# Designing an antibody Fv against a Nocardioides EfeO-type cupredoxin-like domain-containing protein

Target sequence: MALICLVGAALSACGTDDGSDGGSDGDQGSEEPVVVQITFEDGEVEPNGDRIEVGAGQPIDFEITADEPGAIHIHSDPEEEITYEAGTRTFEIEIARPGVVEVESHNLDQVIVQLEVK

Starting heavy (HC) and light (LC) chains, each numbered sequentially: VH: QVQLKESGPGLVAPSQSLSITCTVSGLSLTDNIFNWVRQPPGKGLEWLGMISLLGGASYNSTLKSRLSISKDNSKSQIFLKMNSLQTIDDARYYCVRWRAVIPEEQYWGQGTLVTVSA VL: QAVVTQESALTTSPGETVTLTCRSSTGAVTTSNYANWVQEKPDHLFTGLIGATSNRFPGVPARFSGSLIGDKAALTITGAQTEDEAIYFCALVFNGQRVFGGGTKLTVL

All structures and outcomes here are computed predictions, not laboratory measurements.

## 1. HC L53I/S58A

In the starting design, the current lead, HC L53 in CDR-H2 rests against target N107, while HC S58 grazes target G43 and Q110. The variant is predicted to bind worse and is dropped. It cannot be placed reliably on the target, so contacts offer no explanation.

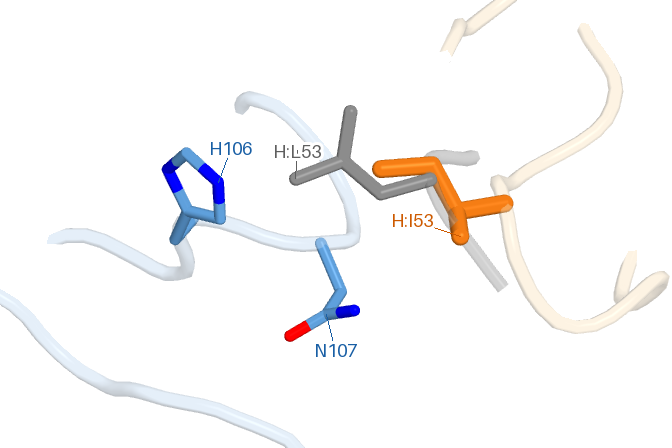
HC L53I near target H106 and N107, with the old side chain gray, the new one orange and target residues blue. In every panel, a dashed line is a polar contact in that particular model; the text goes by what most predictions agree on, which may be fewer bonds.

## 2. HC G56S/S58G

HC G56, also in CDR-H2, lies at the fringe of target G43 and E68, and HC S58 skims G43 and Q110. Predicted binding is about the same, so the current lead stays. The new serine hydrogen-bonds to target E68, a gain that the mutation at 58 may offset.

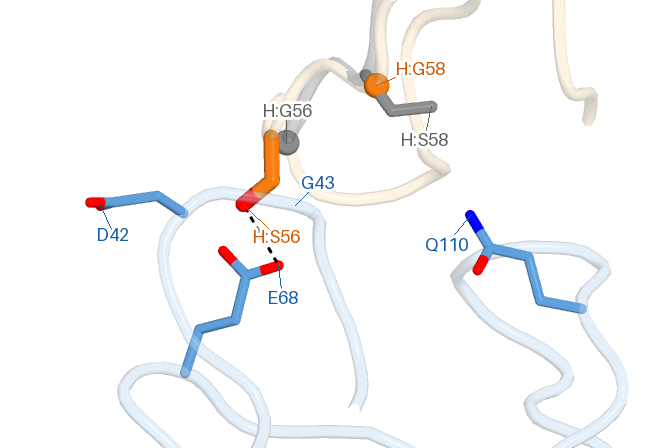
HC G56S/S58G with target D42, G43, E68 and Q110.

## 3. LC Y34H

LC Y34 in CDR-L1 hydrogen-bonds to target E102 and leans on V111. The mutation is expected to enhance affinity and enters the current lead. Histidine keeps the hydrogen bond without the V111 contact, suggesting that a smaller polar ring suits this acidic patch.

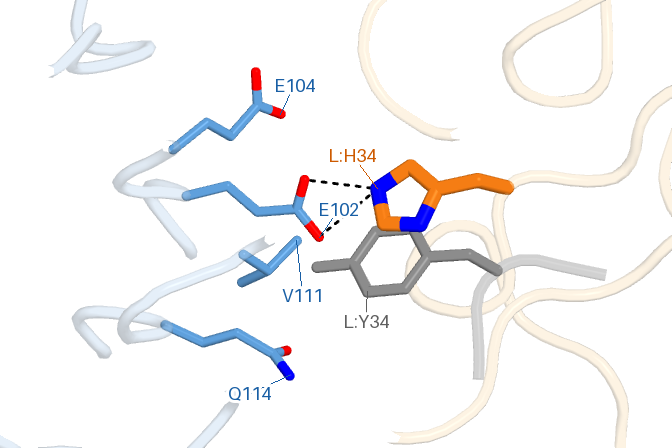
LC Y34H with target E102, E104, V111 and Q114.

## 4. HC M50I

HC M50 in CDR-H2 lies against target L108. With isoleucine, predicted binding is stronger, and this variant becomes the current lead. The new residue only brushes target L108 and D109, but LC N95 gains hydrogen bonds to target N48. A shorter hydrophobic side chain may let the Fv settle differently.

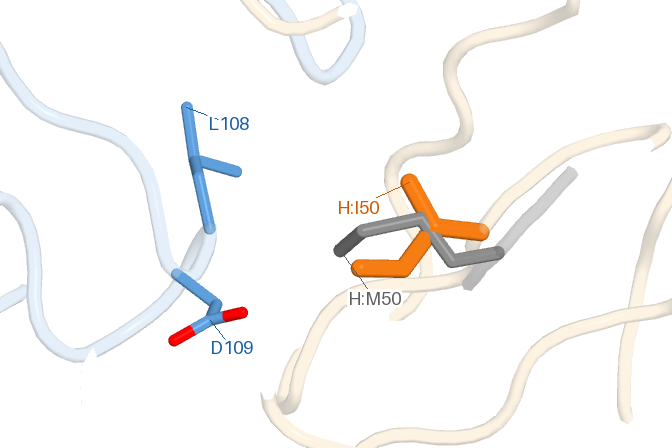
HC M50I with target L108 and D109.

## 5. HC I50S/L54D

HC I50 lightly contacts target L108 and D109, and HC L54 in CDR-H2 covers E68 and P69. This pair is expected to reduce affinity and is discarded. Serine makes no lasting contact, aspartate retains only target E68, and LC N95 loses a hydrogen bond to target N48. Lost hydrophobic bulk or repulsion between the neighboring acids could be responsible.

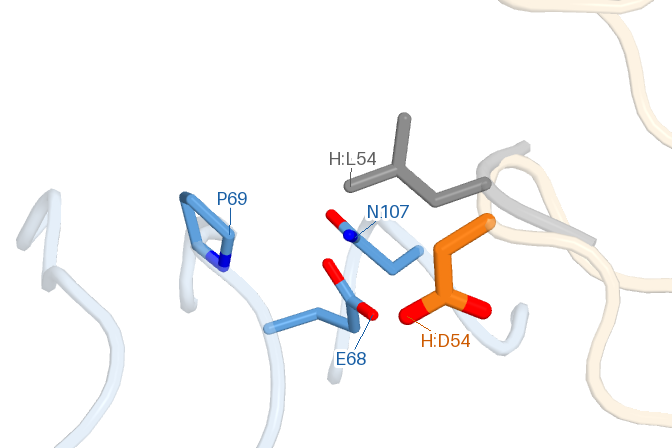
HC L54D with target E68, P69 and N107.

## 6. HC G56L

HC G56 sits close to target G43 and E68, scarcely contacting them. Predicted binding is far weaker with leucine, which is not kept. No dependable pose emerges, so crowding of this polar edge by a bulky hydrophobe is only a guess.

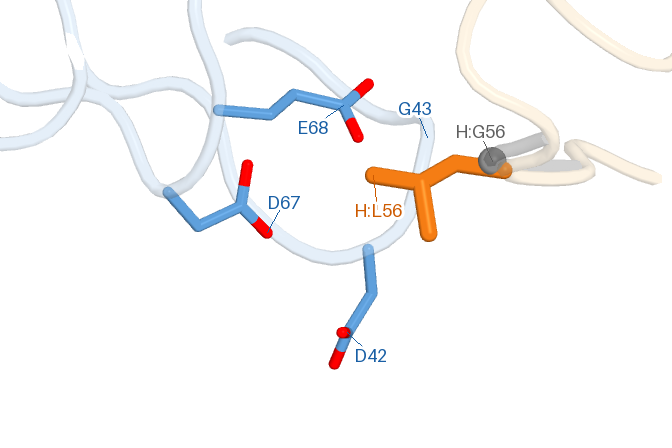
HC G56L laid onto the earlier design's pose, with target D42, G43, D67 and E68.

## 7. HC L54H/A100V

HC L54 rests on target E68 and P69, while HC A100 in CDR-H3 hydrogen-bonds through its backbone to D109. The variant is predicted to bind better and becomes the current lead.

Histidine stays against target E68 and adds a hydrogen bond to N107, and valine keeps the backbone bond. HC R99 shifts its salt bridge from target D109 to E104, while HC I102 gains contact with H75 but loses its backbone bond to D109. Histidine's polar ring plausibly helps, though this pair cannot separate the mutations.

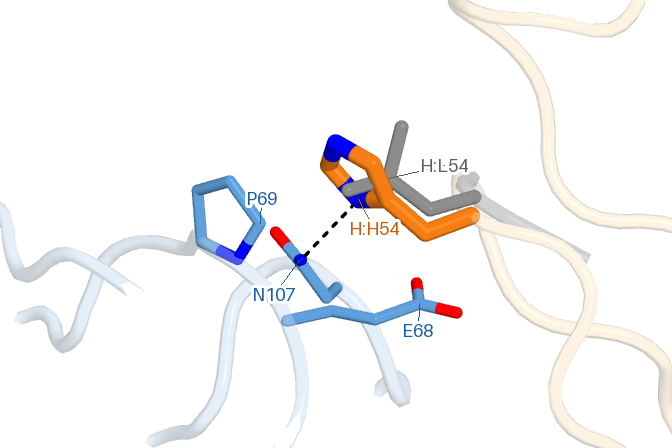
HC L54H with target E68, P69 and N107.

## 8. HC L53P and LC R98K

HC L53 lies against target N107, and their backbones share a hydrogen bond. LC R98 in CDR-L3 holds target D109 by a salt bridge and a hydrogen bond to its backbone. The variant is predicted to bind much worse and is set aside.

Proline, which has no backbone NH, loses target N107. Lysine keeps the salt bridge but not the hydrogen bond, and HC R99 loses its bond to the target H106 backbone. Either mutation could be disrupting this network.

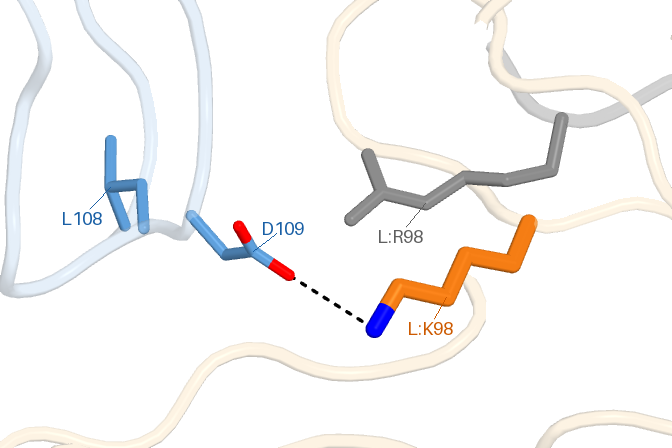
LC R98K with target L108 and D109.

## 9. HC I102Y

HC I102 in CDR-H3 sits against target H75 and E104. Predicted affinity is essentially unchanged, and isoleucine stays. Tyrosine only skims target H75, E104 and D109, suggesting that close packing here is not critical.

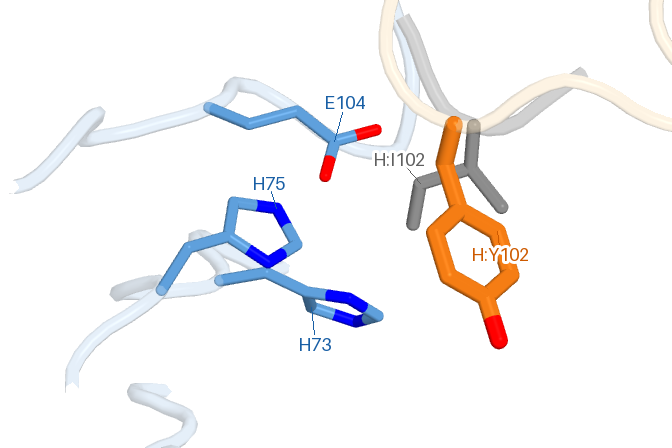
HC I102Y with target H73, H75 and E104.

## 10. HC V101F

HC V101 in CDR-H3 nestles among target E104, D109, Q110 and V111, with a backbone hydrogen bond to D109. Phenylalanine is expected to reduce affinity sharply and is rejected. It preserves those contacts, but HC R99 loses its salt bridge to target E104, and HC I102 loses H75 and E104. The ring probably displaces its neighbors.

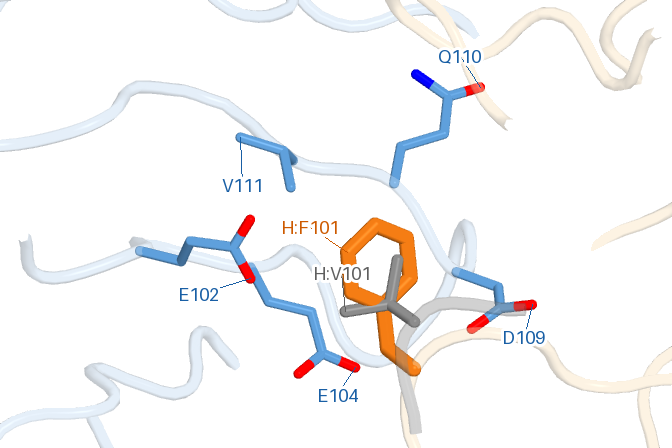
HC V101F with target E102, E104, D109, Q110 and V111.

## 11. HC G56S

In the current lead, HC G56 grazes target D42 and G43. Serine is predicted to bind better and is carried forward. It hydrogen-bonds to target E68, while HC S52, L53 and H54 gain contacts with target N107 or P69. A small hydroxyl group seems to anchor CDR-H2. Variant 2 may have differed because of HC S58G or its earlier background.

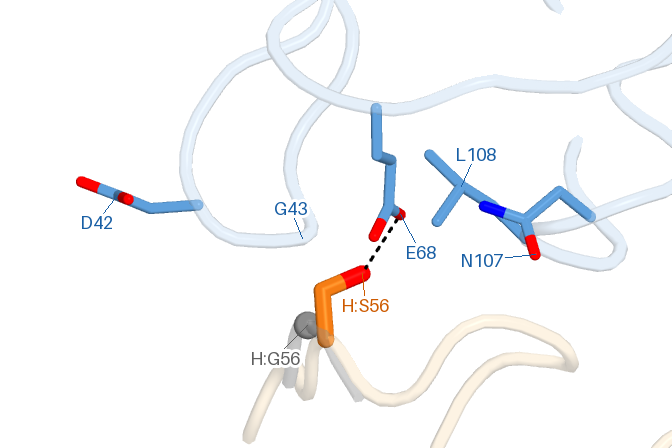
HC G56S with target D42, G43, E68, N107 and L108.

## 12. HC I102Y

HC I102 still contacts target H75 and E104, now with HC S56 in place. Predicted binding again holds level, leaving the current lead unchanged. Tyrosine rests on target H75 alone, and small contact gains by HC R99 and V101 may compensate.

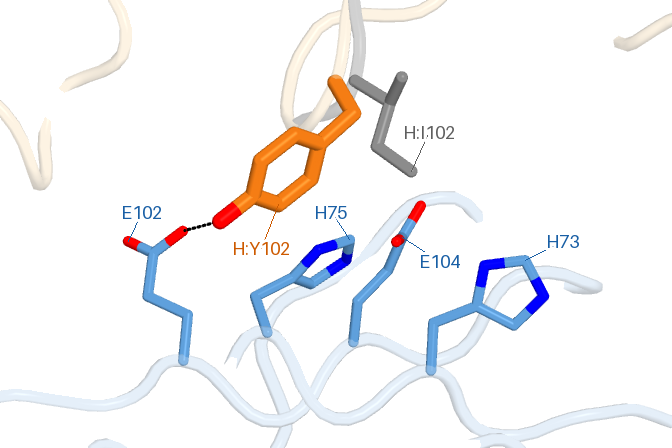
HC I102Y with target H73, H75, E102 and E104.

## 13. HC G55Y/V101I

HC G55 in CDR-H2 has no consistent target contact, whereas HC V101 meets target E104, Q110 and V111 and hydrogen-bonds to D109 through its backbone. Together the mutations are expected to enhance affinity, and both join the current lead.

Tyrosine just reaches target E68, and isoleucine adds packing against D109. HC S56 gains a backbone bond to target E68, although other CDR-H2 contacts lapse. Isoleucine may fill space that phenylalanine overfills, but neither mutation is tested alone.

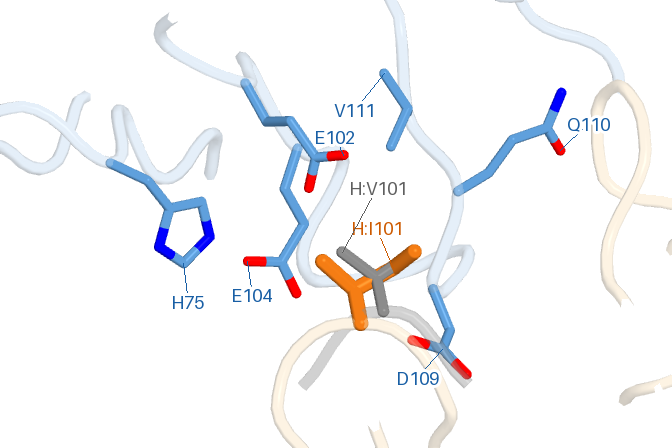
HC V101I with target H75, E102, E104, D109, Q110 and V111.

## 14. HC S52K/Y55W

HC S52 in CDR-H2 abuts target N107, and HC Y55 brushes E68. Predicted binding is much weaker, so neither mutation is retained. Both add bulk, but without a reliable modelled complex the cause remains unknown.

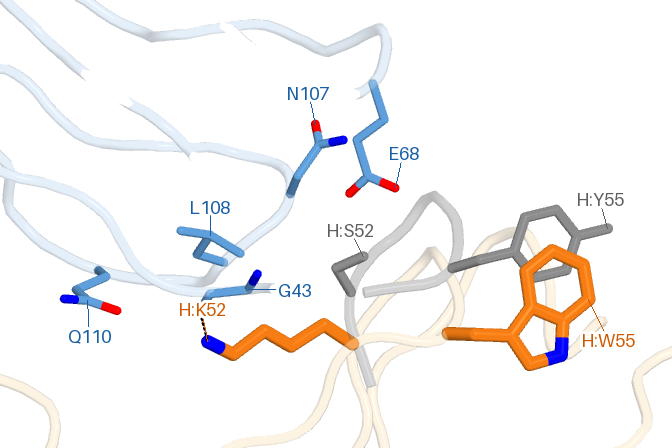
HC S52K/Y55W with target G43, E68, N107, L108 and Q110.

## 15. HC V100A

HC V100 engages target D109 through its backbone. Restoring alanine leaves predicted affinity about the same, and valine stays. The backbone bond persists, and HC R99 regains its salt bridge to target D109. The side chain seems to matter little, which points tentatively to HC L54H as the useful mutation in variant 7.

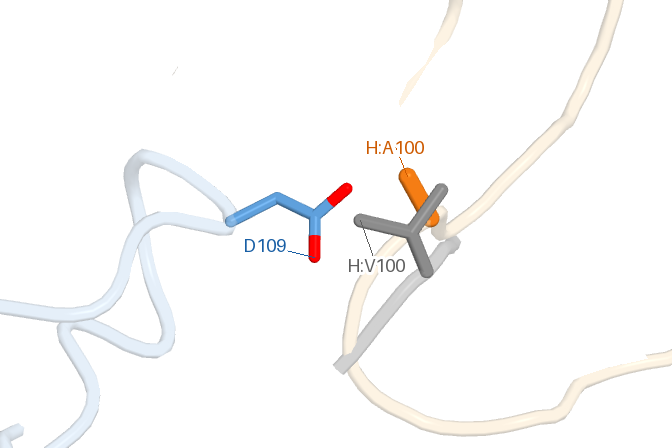
HC V100A with target D109.

## 16. LC S32A

LC S32 in CDR-L1 hydrogen-bonds to target Q114. The variant is predicted to bind about equally well, and the current lead keeps serine. Alanine cannot make that bond and only grazes target E102 and Q114, so the bond probably contributes little.

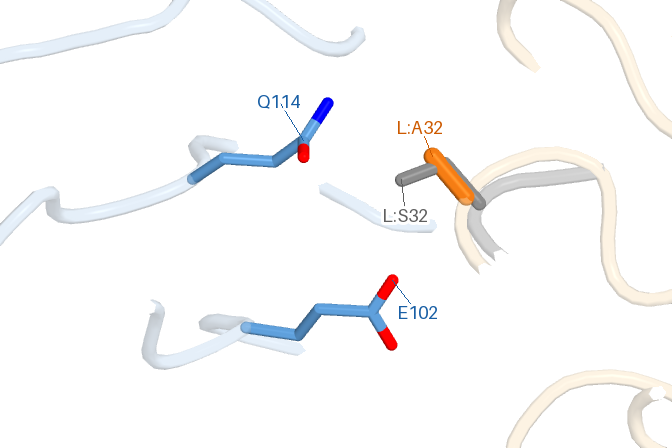
LC S32A with target E102 and Q114.

## 17. LC G96V

LC G96 in CDR-L3 lightly contacts target N48 and Q110. Valine is expected to reduce affinity and is not adopted. It merely skims target Q110, and LC N95 loses its backbone bond to N48, although CDR-H2 gains hydrogen bonds. The loop may need glycine's flexibility.

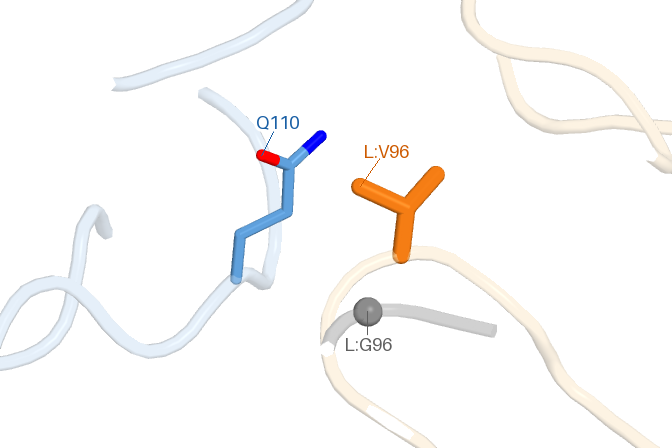
LC G96V with target Q110.

## What the predictions favor

The best design is variant 13, carrying HC M50I/L54H/G55Y/G56S/A100V/V101I and LC Y34H. It has a confidently modelled interface and is predicted to bind far better than the starting design.

Final sequences: VH: QVQLKESGPGLVAPSQSLSITCTVSGLSLTDNIFNWVRQPPGKGLEWLGIISLHYSASYNSTLKSRLSISKDNSKSQIFLKMNSLQTIDDARYYCVRWRVIIPEEQYWGQGTLVTVSA VL: QAVVTQESALTTSPGETVTLTCRSSTGAVTTSNHANWVQEKPDHLFTGLIGATSNRFPGVPARFSGSLIGDKAALTITGAQTEDEAIYFCALVFNGQRVFGGGTKLTVL

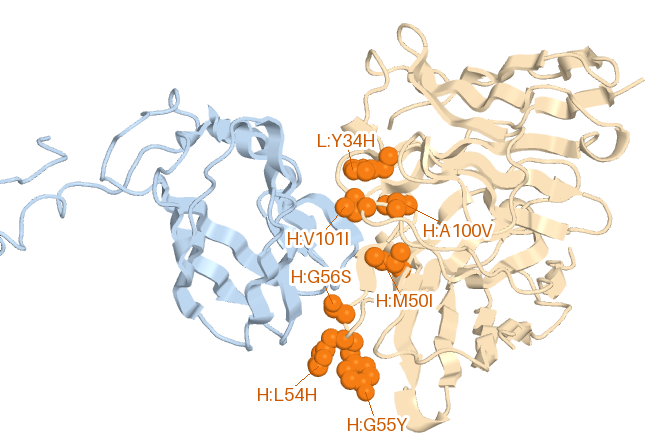
The final complex, with the target pale blue, the binder pale orange and side chains that differ from the start as orange spheres.

Target D109 is the hub, held by LC R98, the backbones of HC 100 and 101, and packing from HC I33 and R99. The predictions favor keeping these contacts, along with the salt bridge from HC R99 to target E104. They prefer branched aliphatic residues at HC 50 and 101, and polar partners for the surrounding acids: histidine at LC 34 for target E102, and serine at HC 56 and probably histidine at HC 54 for target E68. HC L53 holds target N107, and LC N95 holds N48. HC 100, HC 102 and LC 32 tolerate the alternatives tried.

The predictions argue against phenylalanine at HC 101, leucine at HC 56 and valine at LC 96. Evidence from paired mutations also cautions against an acid at HC 54, serine at HC 50, enlarging HC S52 or Y55, and replacing HC L53 or LC R98.